# Mutating a minibinder against ribosomal protein L19

The target is Streptococcus 50S ribosomal protein L19, possibly one domain of it: MQVEIKNIIQTDKQTETIREVHDCQLGQKNGMAYILYQNTDKERVLLKYKEQELLMVRYSEPRTIMSFQEDRLTAAQIPTPLGLQKLTVETTRLFIQPENQYIAADYVLKQAETEDVFARYQLTISWY

The starting binder is: NEEEELIEEIIDIFIRYASGNISPEELIKLLKELLKNHGSKEVTKFVYRALRRYLRRFFFRKR

Here is the predicted structure of the unmutated complex.
Amino acid sequence: MQVEIKNIIQTDKQTETIREVHDCQLGQKNGMAYILYQNTDKERVLLKYKEQELLMVRYSEPRTIMSFQEDRLTAAQIPTPLGLQKLTVETTRLFIQPENQYIAADYVLKQAETEDVFARYQLTISWY
Amino acid sequence: NEEEELIEEIIDIFIRYASGNISPEELIKLLKELLKNHGSKEVTKFVYRALRRYLRRFFFRKR
């Protein structure tokens, strides 16, 4: 199985497209489906989803989690050499269509304390 | 050119630290060397720009 992850990233100055294709493993546990792959840095990434929720776990040290729920604000805390950075994920659309092996999420990444927008994102996940 | 090289160098330092390839002491040493070579205002500006770029792509990386 392979998973394709495409993200169109928009800032004030530019639009950038990132496309990754990885070998993956599929599974189900506790009412959630998952997709497990290694990223280009050889770190495991776990995508977990159910009807209206997507969770992305990067197995860094410490683990980093990004959650997506339509029309909701979720928190992301990202460890950096300058300390733990607190970000807000604002998910404006979440479309989970497992029968077509497809997930799409539109979201905005913001600094939690200032609400400054880092970027706007159009994420698609396809597996085949 | 020179600015983008500095930003990418700082991002590389962030990646190496996050992956456990350099220690906190080595991180501080590398940042101090940047300060000596480029001045505190310039380094602060580019560290902030590097941090935003690093955070922007944290889950989705280009090689």

All structures and effects on binding here are computed predictions, not measurements.

## L51R, R57A and F60K

Together, L51R, R57A and F60K reduce predicted affinity for the target. The first lies in binder helix 3, the others in the following loop. Neither design docks convincingly, so contacts offer no explanation, and the starting binder remains the template.

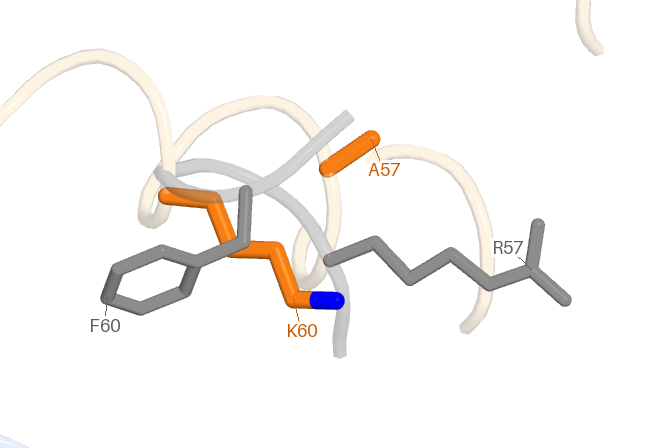
F60K and R57A, with the old binder overlaid on the new pose (old side chains gray, new orange; target residues would be blue, but none is close enough). These views use one predicted model apiece and draw its polar contacts as dashes; the discussion ignores those that don't recur across predictions.

## V47T, R56F and F59Y

Modelling places V47T, R56F and F59Y below the template. Helix 3 trades a valine for a polar residue and an arginine for an aromatic, while the loop gains a hydroxyl. There is still no reliable pose to interpret.

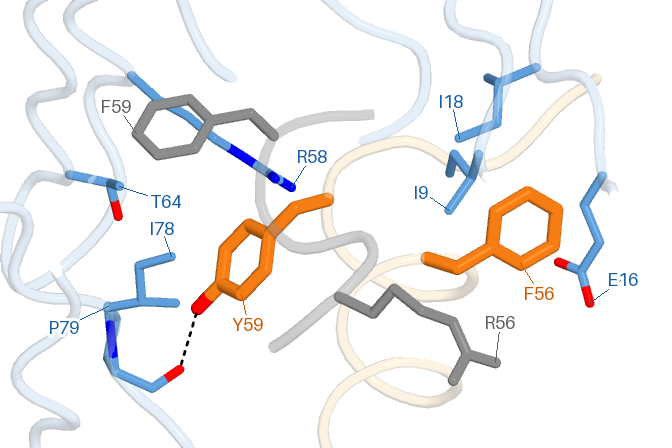
F59Y and R56F, with target residues including Ile9, Arg58 and Thr64.

## R57H

Relative to the template, R57H makes a better predicted binder. A credible pose now appears, with the binder's loop residue His57 hydrogen bonding to target Glu16. The shorter, less flexible side chain may fit here better than arginine. This mutant becomes the template.

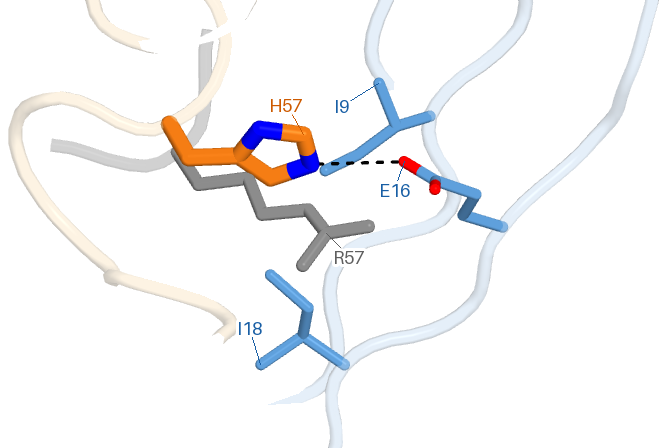
R57H with target Ile9, Glu16 and Ile18.

## R61W

The R61W mutant loses a great deal of predicted affinity. Binder Arg61, in the loop, sits near target Arg58, which looks repulsive, yet with tryptophan the pose becomes unreliable. That charge pairing does not explain the result; a flexible polar residue may simply fit better.

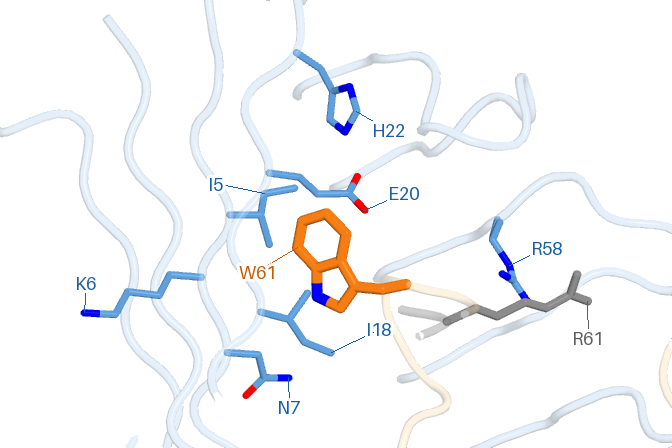
R61W with target residues including Ile18, Glu20 and Arg58.

## F58M

Predicted affinity after F58M stands below the template's. The binder's loop residue Phe58 nestles among target Thr64, Met66, Ile78, Leu87 and Leu109, with a backbone hydrogen bond to Arg58. Methionine gives no dependable pose, suggesting that this hydrophobic pocket prefers a rigid ring.

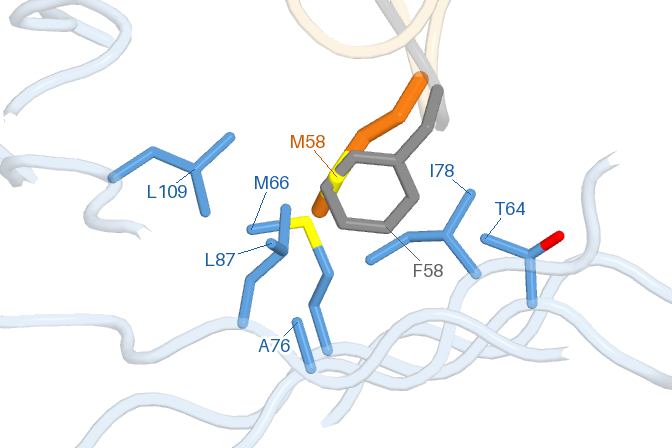
F58M with target Thr64, Met66, Ala76, Ile78, Leu87 and Leu109.

## A18G, P24F and L27S

When A18G, P24F and L27S enter the template, predicted binding improves greatly. In binder helix 1, Ala18 only grazed target Glu61, whereas Gly18 forms a backbone-to-backbone hydrogen bond with it. In helix 2, Phe24 reaches target Pro81 where proline made no steady contact, and Ser27 keeps leucine's contact with Pro81.

Binder Tyr17 and Leu31 also settle against the target's Pro79–Pro81 loop, though Phe60 leaves target Ile18. Better enclosure of Pro81 may be responsible, but no mutation can be credited alone. All three join the template.

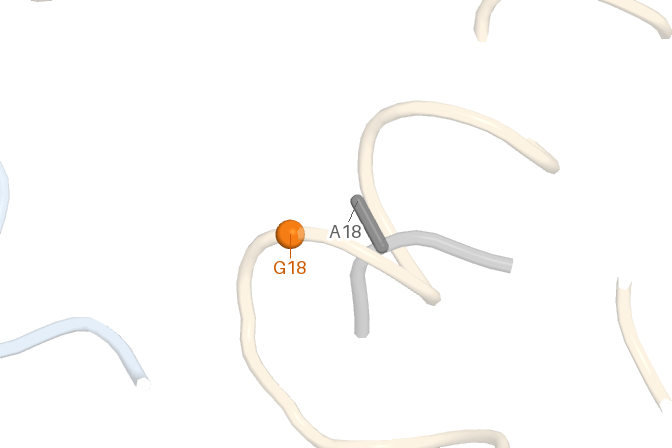
A18G, with no target residue close enough to be drawn.

## L51Q

The L51Q substitution lowers predicted affinity. On binder helix 3, Leu51 rests against target Leu82 and Gln85. Glutamine hydrogen bonds to Gln85 but gives up Leu82, and binder Phe58 loses Met66 and Leu87. The new bond apparently cannot repay the lost hydrophobic packing.

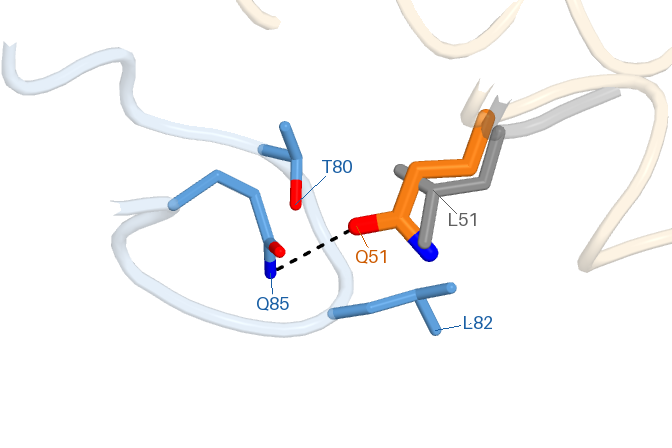
L51Q with target Thr80, Leu82 and Gln85.

## R52A

Modelling puts R52A far below the template. From binder helix 3, Arg52 hydrogen bonds to the backbone of target Val117 and lies against Phe118. Alanine is too short for either role, which probably explains why the pose becomes uncertain.

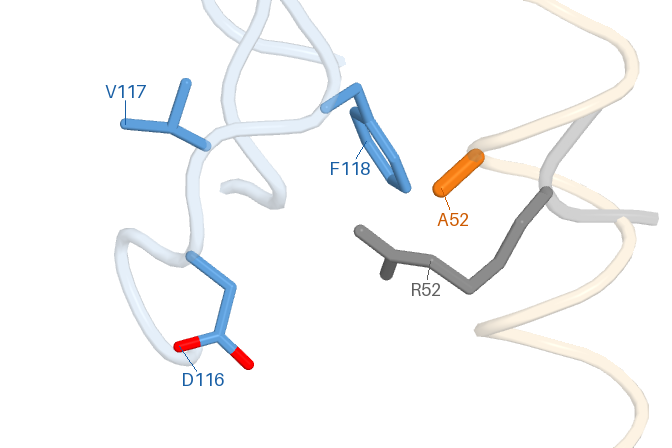
R52A with target Asp116, Val117 and Phe118.

## L51Y

Compared with the template, L51Y makes a poorer predicted binder. Tyrosine keeps leucine's contacts with target Leu82 and Gln85, adds Phe118, and hydrogen bonds to Gln85 and Gln111. Binder Arg56 loses target Ile9, so the bulk may disturb its neighbors, but the contacts alone do not explain the decline.

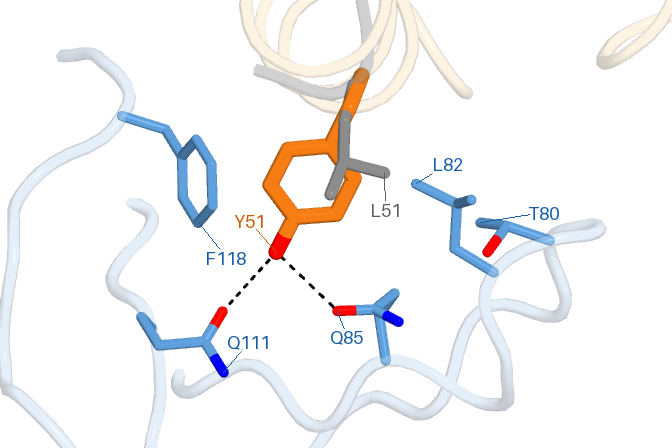
L51Y with target Thr80, Leu82, Gln85, Gln111 and Phe118.

## Y17L, S19R and F59W

The mutant carrying Y17L, S19R and F59W loses predicted affinity. In binder helix 1, Leu17 misses tyrosine's contact with target Pro79, and Arg19 replaces serine's hydrogen bond to Glu43 with a salt bridge to Asp41. Binder Trp59 gains target Ile65 but loses Val45. Binder Arg61 also loses its bridge to Asp41, so the new one may be merely an exchange.

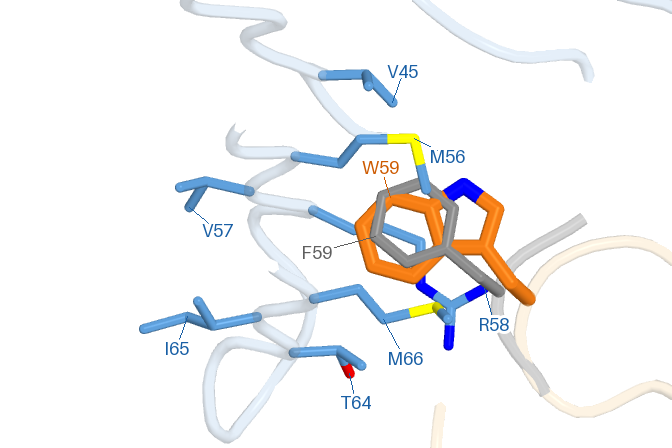
F59W with target residues including Val45, Met56, Ile65 and Met66.

## F14Y, L31V and Y54R

Predicted affinity after F14Y, L31V and Y54R stands far below the template's. In binder helix 1, Tyr14 hydrogen bonds to the target's Pro79 backbone but loses phenylalanine's contact with Leu82. The smaller Val31 only brushes Pro81, and Arg54 in helix 3 abandons tyrosine's packing against Ile78 and Thr80. The pose shifts, plausibly because the hydrophobic grip on this target loop loosens.

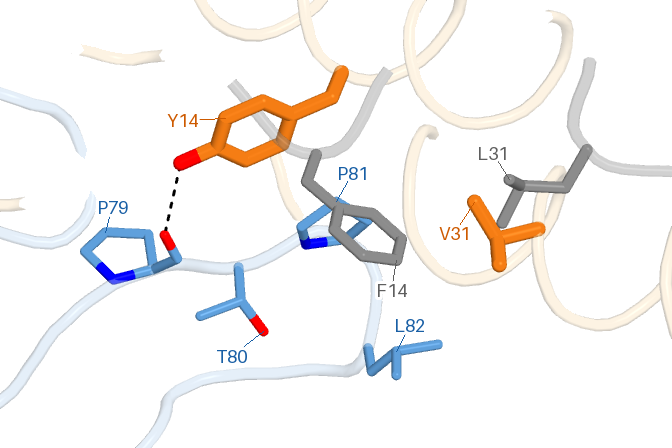
F14Y and L31V with target Pro79, Thr80, Pro81 and Leu82.

## F14R

When F14R is introduced, predicted binding declines sharply. Binder Phe14 covers target Pro81 and Leu82, and with arginine no trustworthy pose remains. This nonpolar patch probably offers little to compensate for burying a charge.

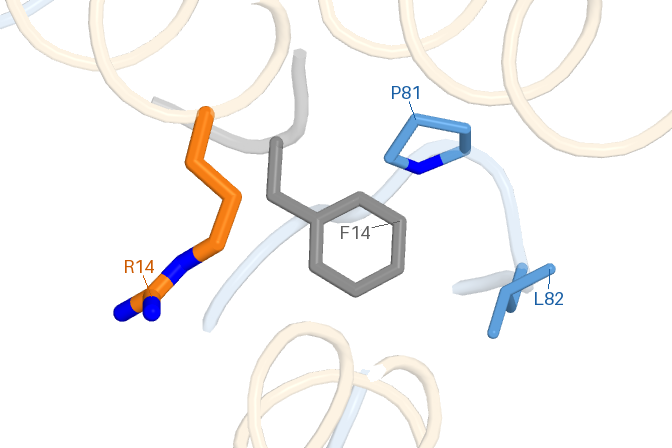
F14R overlaid on the template's pose, with target Pro81 and Leu82.

## V47L

The V47L substitution enhances predicted affinity. Both valine and leucine reach from binder helix 3 to target Leu82. With the partner unchanged, a snugger fit or leucine's greater helix propensity are possible reasons. This mutant becomes the template.

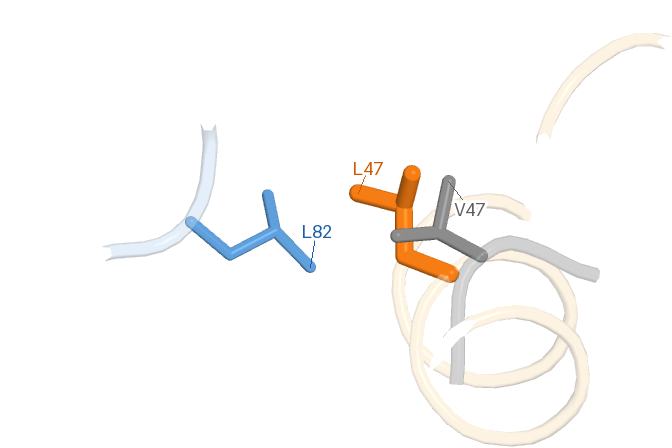
V47L with target Leu82.

## I7R, F58Y and F59W

Modelling ranks I7R, F58Y and F59W well below the template. Binder position 7, in helix 1, makes no steady contact either way. Tyr58 hydrogen bonds to target Thr64 but loses Met66, Ala76, Leu87 and Leu109, while Trp59 loses Val45 and the backbone bond to Arg58. The enlarged rings seem to seat poorly, though their effects cannot be separated.

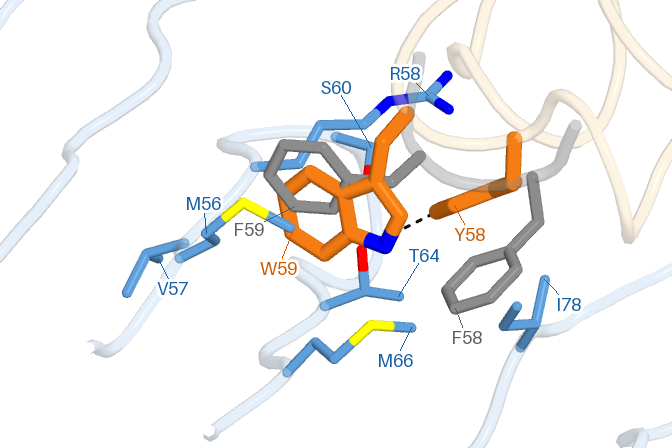
F59W and F58Y with target residues including Arg58, Thr64, Met66 and Ile78.

## F14Y, Y17R and F59Y

Relative to the template, F14Y, Y17R and F59Y make a much poorer predicted binder. Binder Tyr14 keeps target Pro81 and Leu82, but Arg17 loses Pro79 and Thr80. Tyr59 hydrogen bonds along target Thr64–Met66 while losing Val45, Val57 and the backbone bond to Arg58. Trading packing for polar contacts again looks costly, although no single mutation can be blamed.

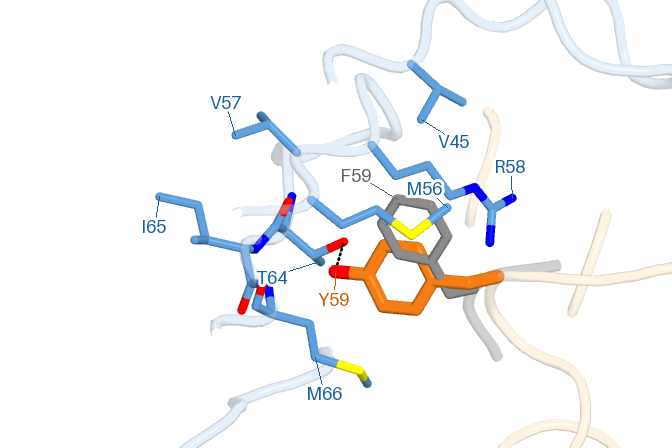
F59Y with target residues including Val45, Thr64, Ile65 and Met66.

## R56Y

The R56Y mutant loses much of its predicted affinity. At the end of binder helix 3, Arg56 lies against target Ile9, Thr11 and Ala119. Tyrosine keeps the backbone hydrogen bond to Tyr121 but exchanges Ile9 for Phe118, and binder Arg52 loses its bond to Val117. The rigid ring may displace neighbors that arginine accommodates.

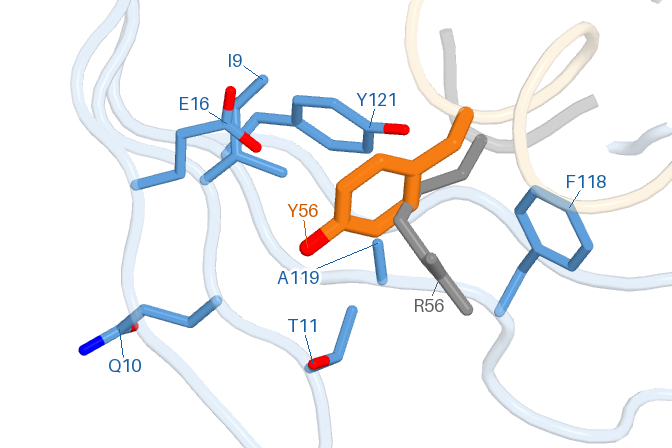
R56Y with target residues including Ile9, Thr11, Phe118 and Tyr121.

## F58Q

Predicted affinity after F58Q falls below the template's. Binder Gln58 retains the backbone bond to target Arg58, but of phenylalanine's packing partners only Ile78 remains. A flexible amide is probably a poor filling for this nonpolar pocket.

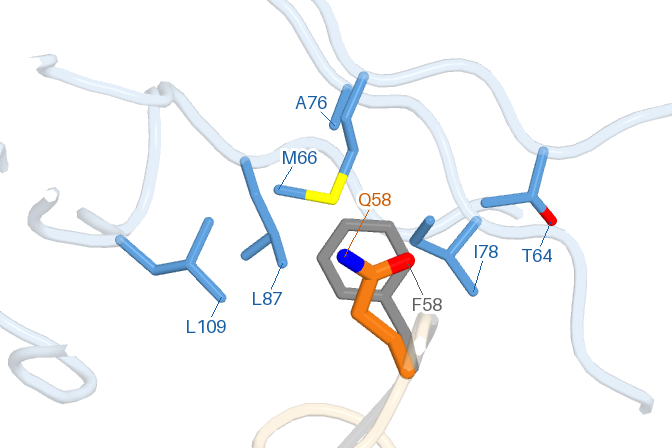
F58Q with target Thr64, Met66, Ala76, Ile78, Leu87 and Leu109.

## F14H, R56D and R63K

When F14H, R56D and R63K enter the template, predicted binding drops steeply and the pose becomes unreliable. Histidine brings polarity to the ring that covered target Pro81 and Leu82, aspartate lacks Arg56's reach, and lysine replaces a loop arginine paired with target Asp41. Any of these could contribute.

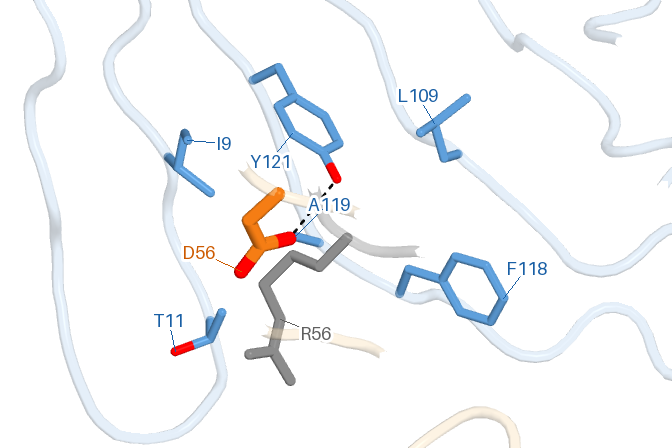
R56D with target residues including Ile9, Thr11, Ala119 and Tyr121.

## What the predictions favor

The best design carries A18G, P24F, L27S, V47L and R57H, and is predicted to bind far better than the starting binder: NEEEELIEEIIDIFIRYGSGNISFEESIKLLKELLKNHGSKEVTKFLYRALRRYLRHFFFRKR

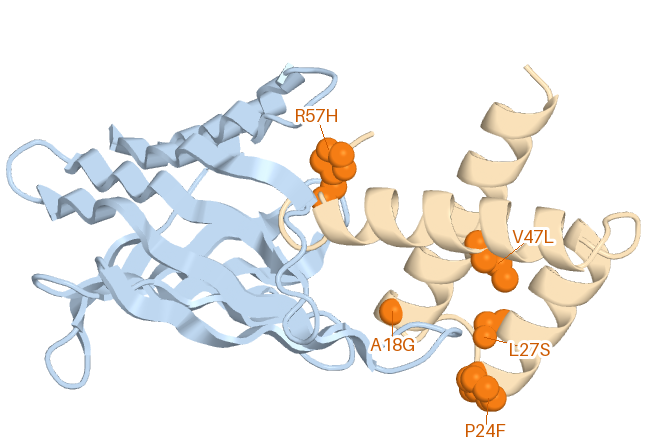
The final complex, with the target pale blue, the binder pale orange and mutated side chains as orange spheres.

The predictions favor a largely hydrophobic cradle around the target's Pro79–Leu82 loop, built from binder aromatics Phe14, Tyr17, Phe24 and Tyr54 and leucines 31, 47 and 51. Binder Leu55 extends it toward target Ile78, Leu87 and Phe118.

In the binder's loop, they favor phenylalanine at 58, filling the pocket lined by target Met66, Ile78, Leu87 and Leu109. Binder Phe59 covers target Val45 and Met56, and Phe60 covers Ile5 and Leu123. Replacements at 59 fare worse, though only tested in combinations.

Around this core, the preferred binder residues are long arginines at 52 and 56, near target Val117–Tyr121, and histidine at 57, facing Glu16. The positive tail of Arg61, Lys62 and Arg63 pairs with target Glu16, Asp41 and Glu43.

The predictions argue against charge at binder position 14, flexible replacements for Phe58, truncating Arg52, and bulky rings at 56 or 61. They also discourage replacing Leu51 to gain hydrogen bonds: both mutants that do so are predicted to bind worse.